Target, a DUF5753 domain-containing protein from Deinococcus (possibly one domain of it): MGWRIFATAEIRDSHATLYLTPQQTVCLRAKAGEALLLDRAYATVEDAIMDAAVQPQLPQPLYDALLDAVERRSHAEAEELRWTPQWPDDS

Starting antibody Fv: VH: QVQLQQSAAELARPGASVKMSCKASGYLTGVRPIHWIKQRPGQGLEWIGYIIILKGDIEYNQKFRDKTTLTADKSSSTAYMQLSSLTSEDSAVYYCARPFTSKGPFAYWGQGTLVTVSA VL: QAVVTQESALTTSPGETVTLTCRSSTGAVTTSNNANWVQEKPDHLFTGLIGGTSNRVPGVPARFSGSLIGDKAALTITGAQTEDEAIYFCALRYNNHWVFGGGTKLTVL

In silico complex, binder last:
Amino acid sequence: MGWRIFATAEIRDSHATLYLTPQQTVCLRAKAGEALLLDRAYATVEDAIMDAAVQPQLPQPLYDALLDAVERRSHAEAEELRWTPQWPDDS
Amino acid sequence: QVQLQQSAAELARPGASVKMSCKASGYLTGVRPIHWIKQRPGQGLEWIGYIIILKGDIEYNQKFRDKTTLTADKSSSTAYMQLSSLTSEDSAVYYCARPFTSKGPFAYWGQGTLVTVSA
Amino acid sequence: QAVVTQESALTTSPGETVTLTCRSSTGAVTTSNNANWVQEKPDHLFTGLIGGTSNRVPGVPARFSGSLIGDKAALTITGAQTEDEAIYFCALRYNNHWVFGGGTKLTVL
Repeated sequence: MGWRIFATAEIRDSHATLYLTPQQTVCLRAKAGEALLLDRAYATVEDAIMDAAVQPQLPQPLYDALLDAVERRSHAEAEELRWTPQWPDDS
Repeated sequence: QVQLQQSAAELARPGASVKMSCKASGYLTGVRPIHWIKQRPGQGLEWIGYIIILKGDIEYNQKFRDKTTLTADKSSSTAYMQLSSLTSEDSAVYYCARPFTSKGPFAYWGQGTLVTVSA
Repeated sequence: QAVVTQESALTTSPGETVTLTCRSSTGAVTTSNNANWVQEKPDHLFTGLIGGTSNRVPGVPARFSGSLIGDKAALTITGAQTEDEAIYFCALRYNNHWVFGGGTKLTVL
């Protein structure tokens, strides 16, 4: 699988992963234990976060932790990436 | 970058209402709480509450629940605060602020809106 | 209603280490109070320094650090500079509400 983790969050038995695909798209996957809460693709990280904000099945603490992780990652790269994550072109 | 631009100073009479704005820009600002803070001349700061522009979620400090109304416009990325039934106690500078994390709500500040209530 | 108390004023010199404190009337300050530190410079210029007790806002100089010391939250400026002359507010979280301290005027001579 040619993807890279952009941000992760975990609260108790729930977790969310936002990752980049080789096609320069973004996927957000969230689970509670083995139950799939969300598994969607987006053009940008911002689109993923905006959609996740309105998903009632996502626990608020998990969403808040994911948002913190996304913003922390994006601060270091926001200017260079223009908030669209890029797949490395090597290999 | 995160930027918060607040509306111009207001001069009002007792009993009137004023509505001020906080236009928010920058990454993820629509999903973060926009907090409102009051500073009376020569005094400290009081937390009023917050609104999340995209979701419309609102939290009030109980002290301000009957004084303030928080609203938002998603399309312009703007939060609003209305002060009602103005008295001299409402004369203050009002700030909006935006978090850098869920535990750090007071990271980025607007320039403030001065409200003067004068008979 | 919780009261958050800070020193009214402190004086330091360039290069010195100074520590500002933030006390809660309800008991010891813990990480659950998510202490924040905010700087006010002349003409109502506010910037956040610290949130979540010890997490520095991006871009804030490393000389600013937050911690818990005894029963209080603390802001330490290691190697104070003349531009650090300002008023410093702390804020503590109680359930879903925030309470600010009265502010500490820091003079750097």

The target site is helical. Ile49, Met50, Leu67 and Val70 offer a hydrophobic patch, accompanied by acidic Glu46, Asp68 and Glu71, and by Arg72 and His75. Antibody residues are labelled heavy or light, residues without a chain label belong to the target, and numbering is sequential along each chain.

At the start, heavy Tyr27, Leu28 and Val31 in CDR-H1 cover the patch, while heavy Arg32 and Arg98 form salt bridges. Each step changes the template, meaning the best design so far. All structures and outcomes here are model predictions, and experiments might show something different.

## Step 1: heavy 55 and 107

What happens to target engagement with arginine in place of heavy Lys55 and glycine in place of heavy Ala107?

Result: Predicted engagement is about the same. Heavy Arg55, in CDR-H2, still rests on Ala53 but lacks the lysine's hydrogen bond to Gln60, suggesting that this bond is dispensable. Heavy position 107 makes no lasting contact either way. The template stays.

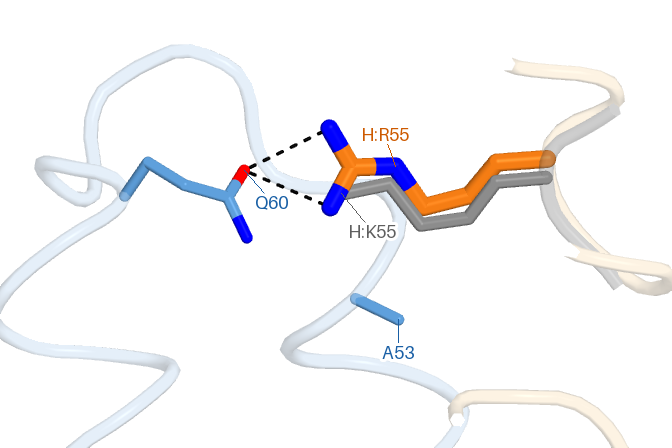
Arginine in place of heavy Lys55, with the old side chain gray, the new one orange, and target Ala53 and Gln60 blue. These views use one predicted model apiece and draw its polar contacts as dashes; some don't hold up in repeat predictions, and the text doesn't count them.

## Step 2: heavy 98 and 99

How should tyrosine in place of heavy Arg98, with isoleucine in place of heavy Pro99, rank against the template?

Result: Far below it in predicted binding. In CDR-H3, heavy Arg98 forms a salt bridge with Glu71, which heavy Pro99 only grazes. The variant cannot be placed reliably on the target. Losing the charge, the proline's backbone restraint, or both may be responsible.

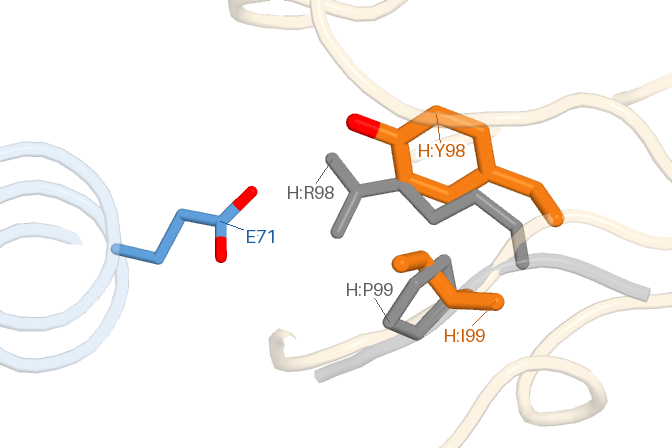
Tyrosine and isoleucine in place of heavy Arg98 and Pro99, with target Glu71.

## Step 3: heavy 28 and 31

Does proline in place of heavy Leu28, with leucine in place of heavy Val31, cost us any binding?

Result: Yes, a large loss is predicted. Both original residues lie against Ile49 and Leu67, and the variant's position is uncertain. Proline may distort CDR-H1, and leucine may fit poorly where the shorter valine sits.

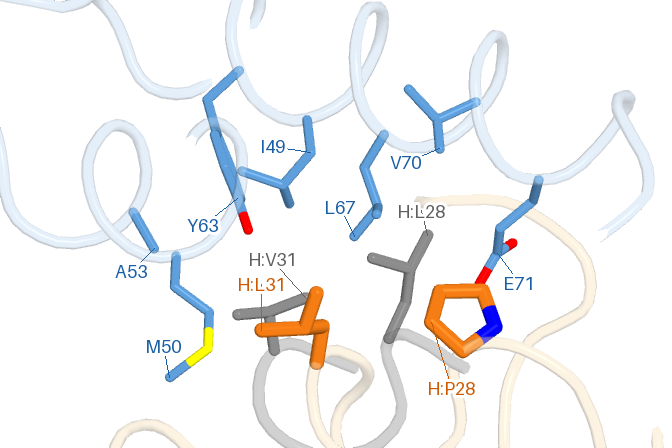
Proline and leucine in place of heavy Leu28 and Val31, with target Ile49, Met50, Leu67 and Val70.

## Step 4: heavy 28 and 54

Where does the design land with serine in place of heavy Leu28 and tryptophan in place of heavy Leu54?

Result: Below the template, as modelled. Heavy Ser28 keeps Glu71 but loses Ile49, Leu67 and Val70. Heavy Trp54 stays on Met50 and adds a hydrogen bond to its backbone. That bond may not compensate for putting a small polar residue over the hydrophobic patch.

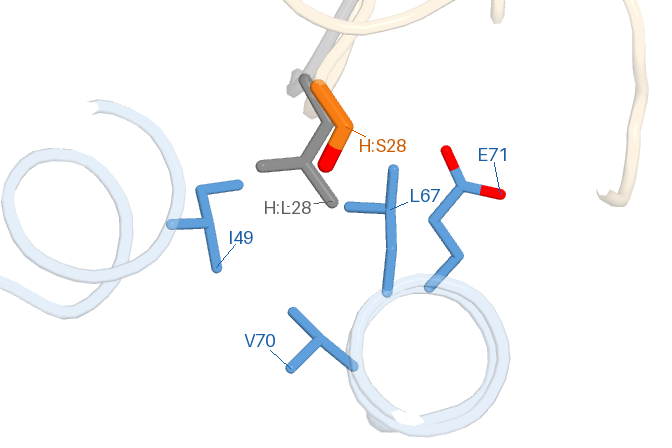
Serine in place of heavy Leu28, with target Ile49, Leu67, Val70 and Glu71.

## Step 5: heavy 54 and 100

What do you predict for engagement with phenylalanine in place of heavy Leu54 and tyrosine in place of heavy Phe100?

Result: Little change is expected. Heavy Phe54 meets Met50 as leucine does. Heavy Tyr100 settles against Glu71 and His75, whereas phenylalanine only brushes Glu71. The added contact brings the pair no evident advantage, so neither change is kept.

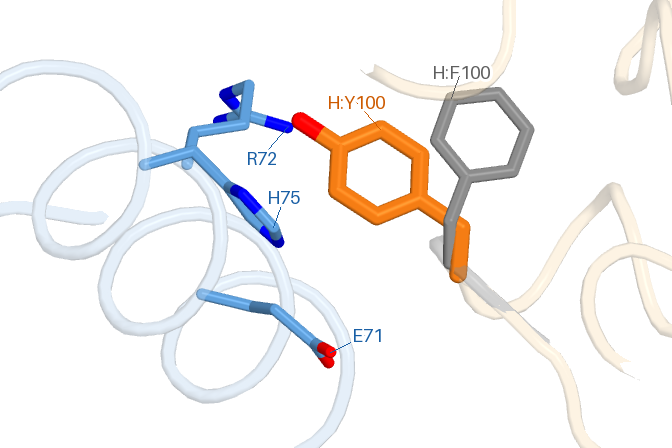
Tyrosine in place of heavy Phe100, with target Glu71, Arg72 and His75.

## Step 6: heavy 28 and 102

How does asparagine in place of both heavy Leu28 and heavy Ser102 rank against the template?

Result: Far lower in computed binding. No dependable arrangement of the complex emerges. A polar amide probably suits the patch under heavy Leu28 poorly, and replacing heavy Ser102 may disturb its hydrogen bonds to Asp68.

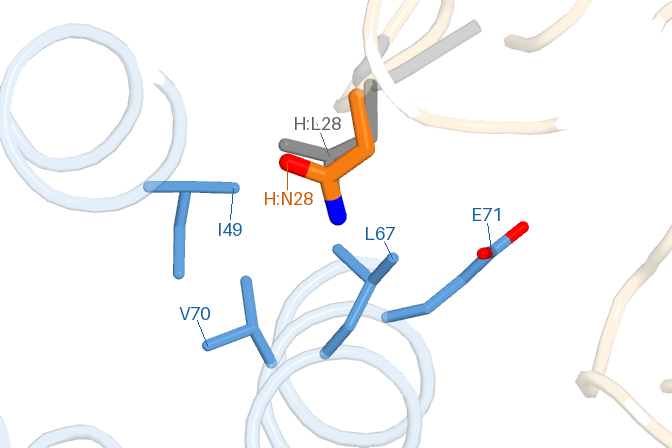
Asparagine in place of heavy Leu28, with target Ile49, Leu67, Val70 and Glu71.

## Step 7: heavy 100 and 104

Is there a binding cost to tyrosine in place of heavy Phe100 with isoleucine in place of heavy Gly104?

Result: No, predicted binding holds. Heavy Tyr100 now leans on Glu71 and Arg72, while heavy Ile104, like the glycine, finds no steady partner. Heavy Leu28 trades Glu71 for Glu46. These shifts appear to balance, and the template stays.

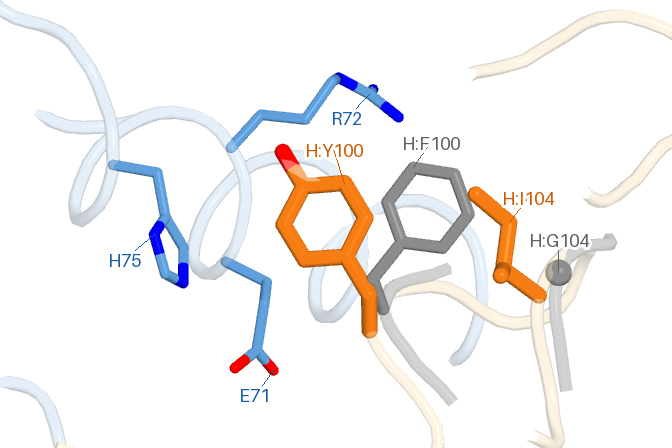
Tyrosine and isoleucine in place of heavy Phe100 and Gly104, with target Glu71, Arg72 and His75.

## Step 8: heavy 100 and 108

Where does serine in place of heavy Phe100, with phenylalanine in place of heavy Tyr108, leave the design?

Result: Below the template in the prediction. The original residues only skim Glu71 and His75, respectively, and the variant's placement is unsure, so the contacts do not explain the loss.

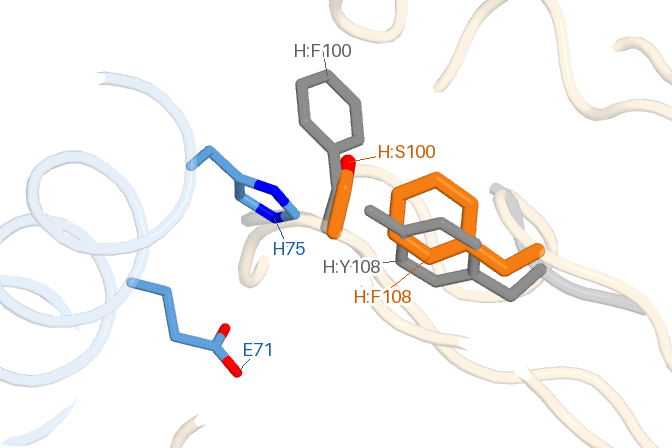
Serine and phenylalanine in place of heavy Phe100 and Tyr108, with target Glu71 and His75.

## Step 9: heavy 31 and 98

How does engagement respond to isoleucine in place of heavy Val31 and asparagine in place of heavy Arg98?

Result: Much weaker engagement is predicted. The variant has no well-defined bound position. Short, neutral asparagine cannot reproduce the salt bridge to Glu71, and isoleucine might crowd the valine's seat on Ile49, Met50 and Leu67.

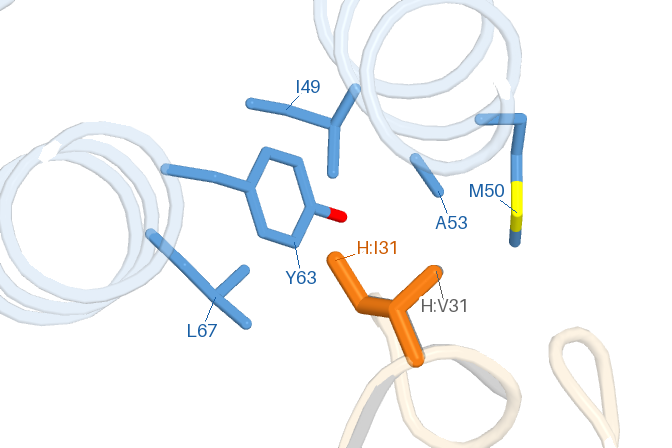
Isoleucine in place of heavy Val31, laid onto the template's pose, with target Ile49, Met50 and Leu67.

## Step 10: heavy 54 and 102

How should we rank phenylalanine in place of heavy Leu54 with proline in place of heavy Ser102?

Result: Far below the template in modelled binding. The new contacts are uncertain. Heavy Ser102 bonds to Asp68 through backbone and side chain, and proline has neither a backbone NH nor a hydroxyl. Since heavy Phe54 is tolerated in step 5, proline is the likelier cause.

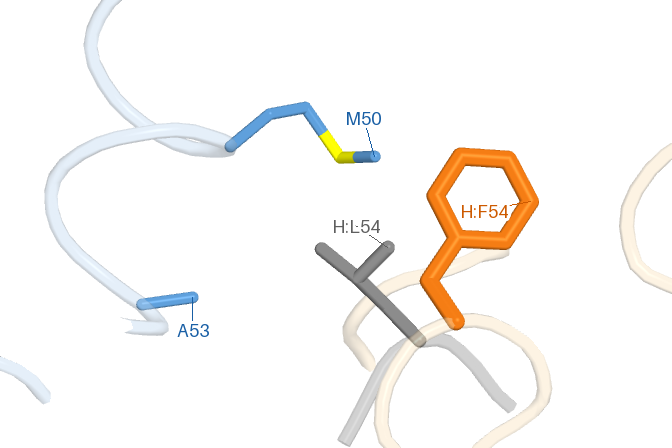
Phenylalanine in place of heavy Leu54, with target Met50 and Ala53.

## Step 11: heavy 27 and 28

Do histidine in place of heavy Tyr27 and isoleucine in place of heavy Leu28 cost any binding?

Result: Yes, predicted binding drops. Heavy His27 gains a hydrogen bond to Glu46 but gives up the tyrosine's contact with Val70 and its bond to Ser74. Heavy Ile28 retains Ile49 and Glu71 but loses Leu67 and Val70. Shape may therefore matter here alongside hydrophobicity.

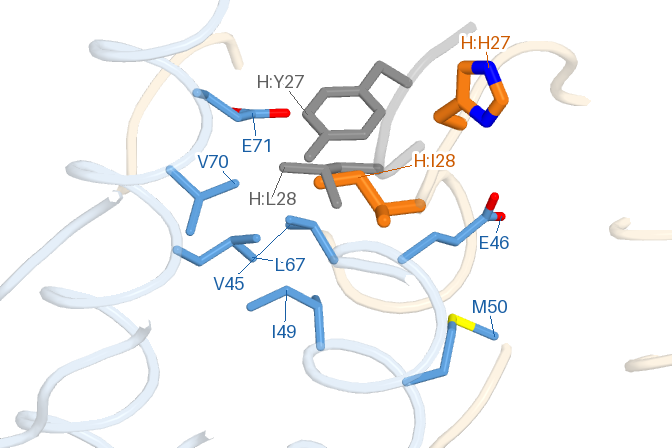
Histidine and isoleucine in place of heavy Tyr27 and Leu28, with target Glu46, Ile49, Leu67 and Val70.

## Step 12: heavy 27 and 32

Where does a variant land with lysine in place of heavy Tyr27 and leucine in place of heavy Arg32?

Result: Far below the template, as computed. Heavy Arg32 lies on Leu67 and pairs with Asp68 and Glu71. Leucine cannot form those salt bridges, and lysine lacks the tyrosine's ring. Either loss could explain why no convincing complex appears.

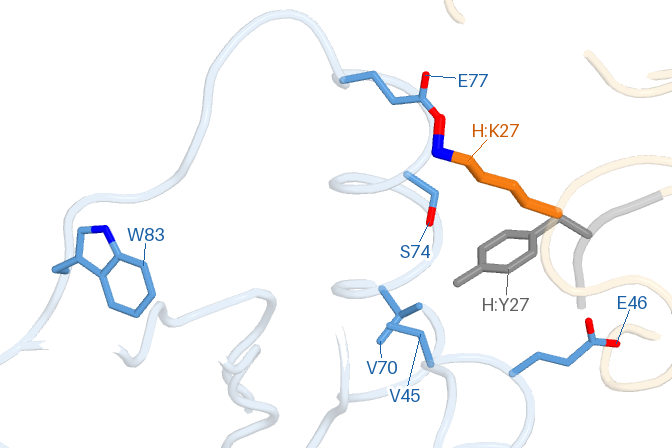
Lysine in place of heavy Tyr27, with target Glu46, Val70 and Ser74.

## Step 13: heavy 100 and 108

What follows for engagement from leucine in place of heavy Phe100 and serine in place of heavy Tyr108?

Result: Weaker engagement is expected. Heavy Leu100 still only grazes Glu71, and heavy Ser108 loses the faint touch on His75. Elsewhere, heavy Leu28 gains Glu46 but leaves Leu67 and Glu71, and heavy Val31 leaves Met50. The CDR-H3 aromatics may thus help position CDR-H1 indirectly.

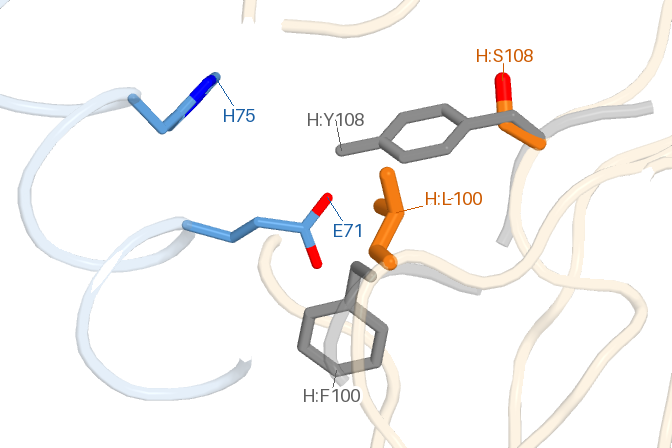
Leucine and serine in place of heavy Phe100 and Tyr108, with target Glu71 and His75.

## Step 14: heavy 27 and 32

How does leucine in place of heavy Tyr27, with serine in place of heavy Arg32, compare with the template?

Result: Its predicted binding ranks far lower. How it would dock is unclear. Leucine has no hydroxyl to offer Ser74, and serine has no charge for Asp68 and Glu71. As in step 12, the two effects cannot be separated.

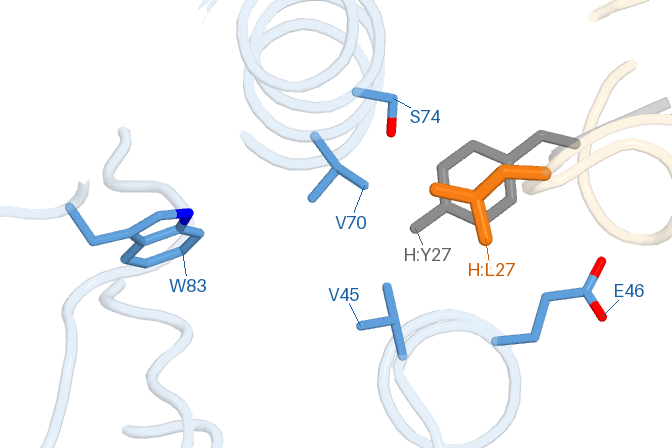
Leucine in place of heavy Tyr27, with target Glu46, Val70 and Ser74.

## Step 15: heavy 101 and 102

Does leucine in place of heavy Thr101, with threonine in place of heavy Ser102, cost us any binding?

Result: No, it gains predicted binding and becomes the template. Heavy Thr101 hardly reaches Asp68, whereas leucine packs against Asp68 and Arg72, plausibly along their carbon segments. Heavy Thr102 retains a hydroxyl and the serine's hydrogen bonds to Asp68. Heavy Phe100 also closes onto Glu71. The pair seems to add packing while preserving polar bonds.

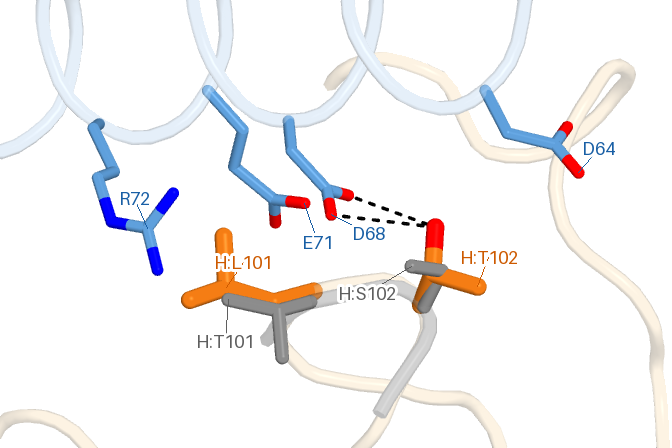
Leucine and threonine in place of heavy Thr101 and Ser102, with target Asp68, Glu71 and Arg72.

## Step 16: heavy 32 and 101

Where do leucine in place of heavy Arg32 and tyrosine in place of heavy Leu101 put the design?

Result: Far below the new template in predicted binding. No trustworthy pose is found. Removing the salt bridges to Asp68 and Glu71 is again a likely cause, although tyrosine may also be too bulky beside Asp68 and Arg72.

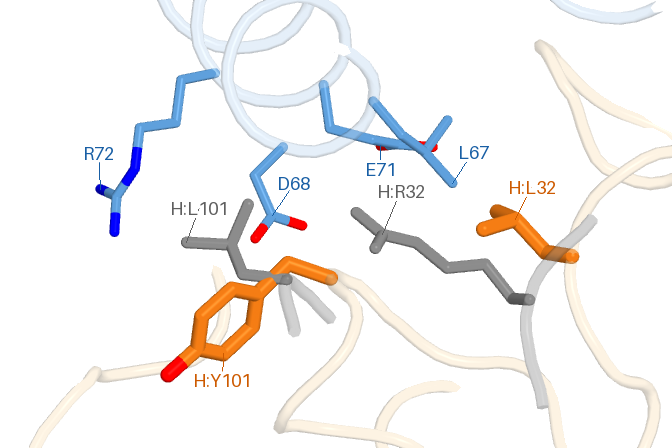
Leucine and tyrosine in place of heavy Arg32 and Leu101, with target Leu67, Asp68, Glu71 and Arg72.

## Step 17: heavy 28 and 32

What happens to engagement with valine in place of heavy Leu28 and glutamine in place of heavy Arg32?

Result: Computed engagement is much weaker. The bound geometry remains unresolved. Glutamine can donate hydrogen bonds but lacks the charge to complement Asp68 and Glu71, while valine may fall short of the leucine's partners, Ile49, Leu67 and Glu71.

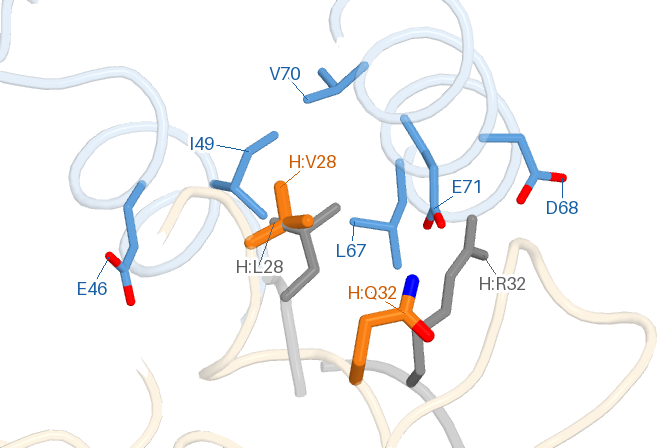
Valine and glutamine in place of heavy Leu28 and Arg32, with target Ile49, Leu67, Asp68 and Glu71.

## Step 18: heavy 30 and 100

How should leucine in place of heavy Gly30, with tyrosine in place of heavy Phe100, rank against the template?

Result: Above it in predicted binding, so both changes are kept. Heavy Leu30 reaches hydrophobic Met50, where glycine makes no stable contact. Heavy Tyr100 keeps Glu71 and adds His75. Pairs containing this tyrosine come out level in steps 5 and 7, hinting that the leucine contributes, but neither change is tested alone.

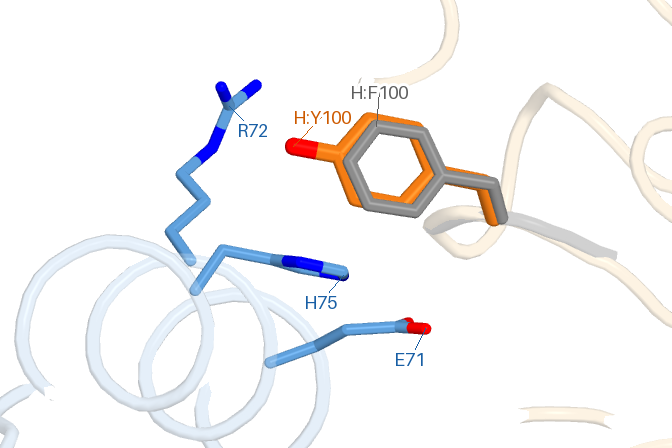
Tyrosine in place of heavy Phe100, with target Glu71, Arg72 and His75.

## The final design

The best design comes from step 18 and carries heavy Leu30, Tyr100, Leu101 and Thr102. Its predicted binding is far better than the starting design's, with moderate confidence in the modelled interface.

Final sequence: VH: QVQLQQSAAELARPGASVKMSCKASGYLTLVRPIHWIKQRPGQGLEWIGYIIILKGDIEYNQKFRDKTTLTADKSSSTAYMQLSSLTSEDSAVYYCARPYLTKGPFAYWGQGTLVTVSA VL: QAVVTQESALTTSPGETVTLTCRSSTGAVTTSNNANWVQEKPDHLFTGLIGGTSNRVPGVPARFSGSLIGDKAALTITGAQTEDEAIYFCALRYNNHWVFGGGTKLTVL

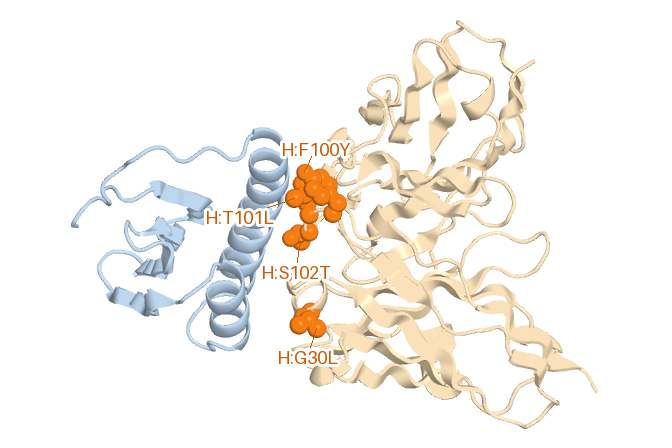
The final complex, with the target pale blue, the antibody pale orange, and side chains that differ from the start as orange spheres.

## What this target wants

The predictions favor hydrophobic cover for the Ile49, Met50, Leu67 and Val70 patch, supplied by heavy Leu28 and Val31, with heavy Leu30 and Leu54 on Met50. For Asp68 and Glu71, they favor positive charge from heavy Arg32 and Arg98, plus a small hydroxyl residue at heavy 102 bonding to Asp68. Heavy Leu101 and an aromatic at heavy 100 extend the packing toward Arg72 and His75, and light Pro58 also meets His75.

They disfavor removing either arginine, replacing heavy Leu28 even with a similar residue, putting proline or asparagine at heavy 102, and stripping the rings from heavy 100 and 108. Variants replacing heavy Tyr27 also fare worse, although it is not among the final design's main contacts. Because every change is tested in a pair, these preferences are inferences. Overall, the predictions favor adding packing around the existing contacts while keeping the salt bridges and hydrophobic core intact.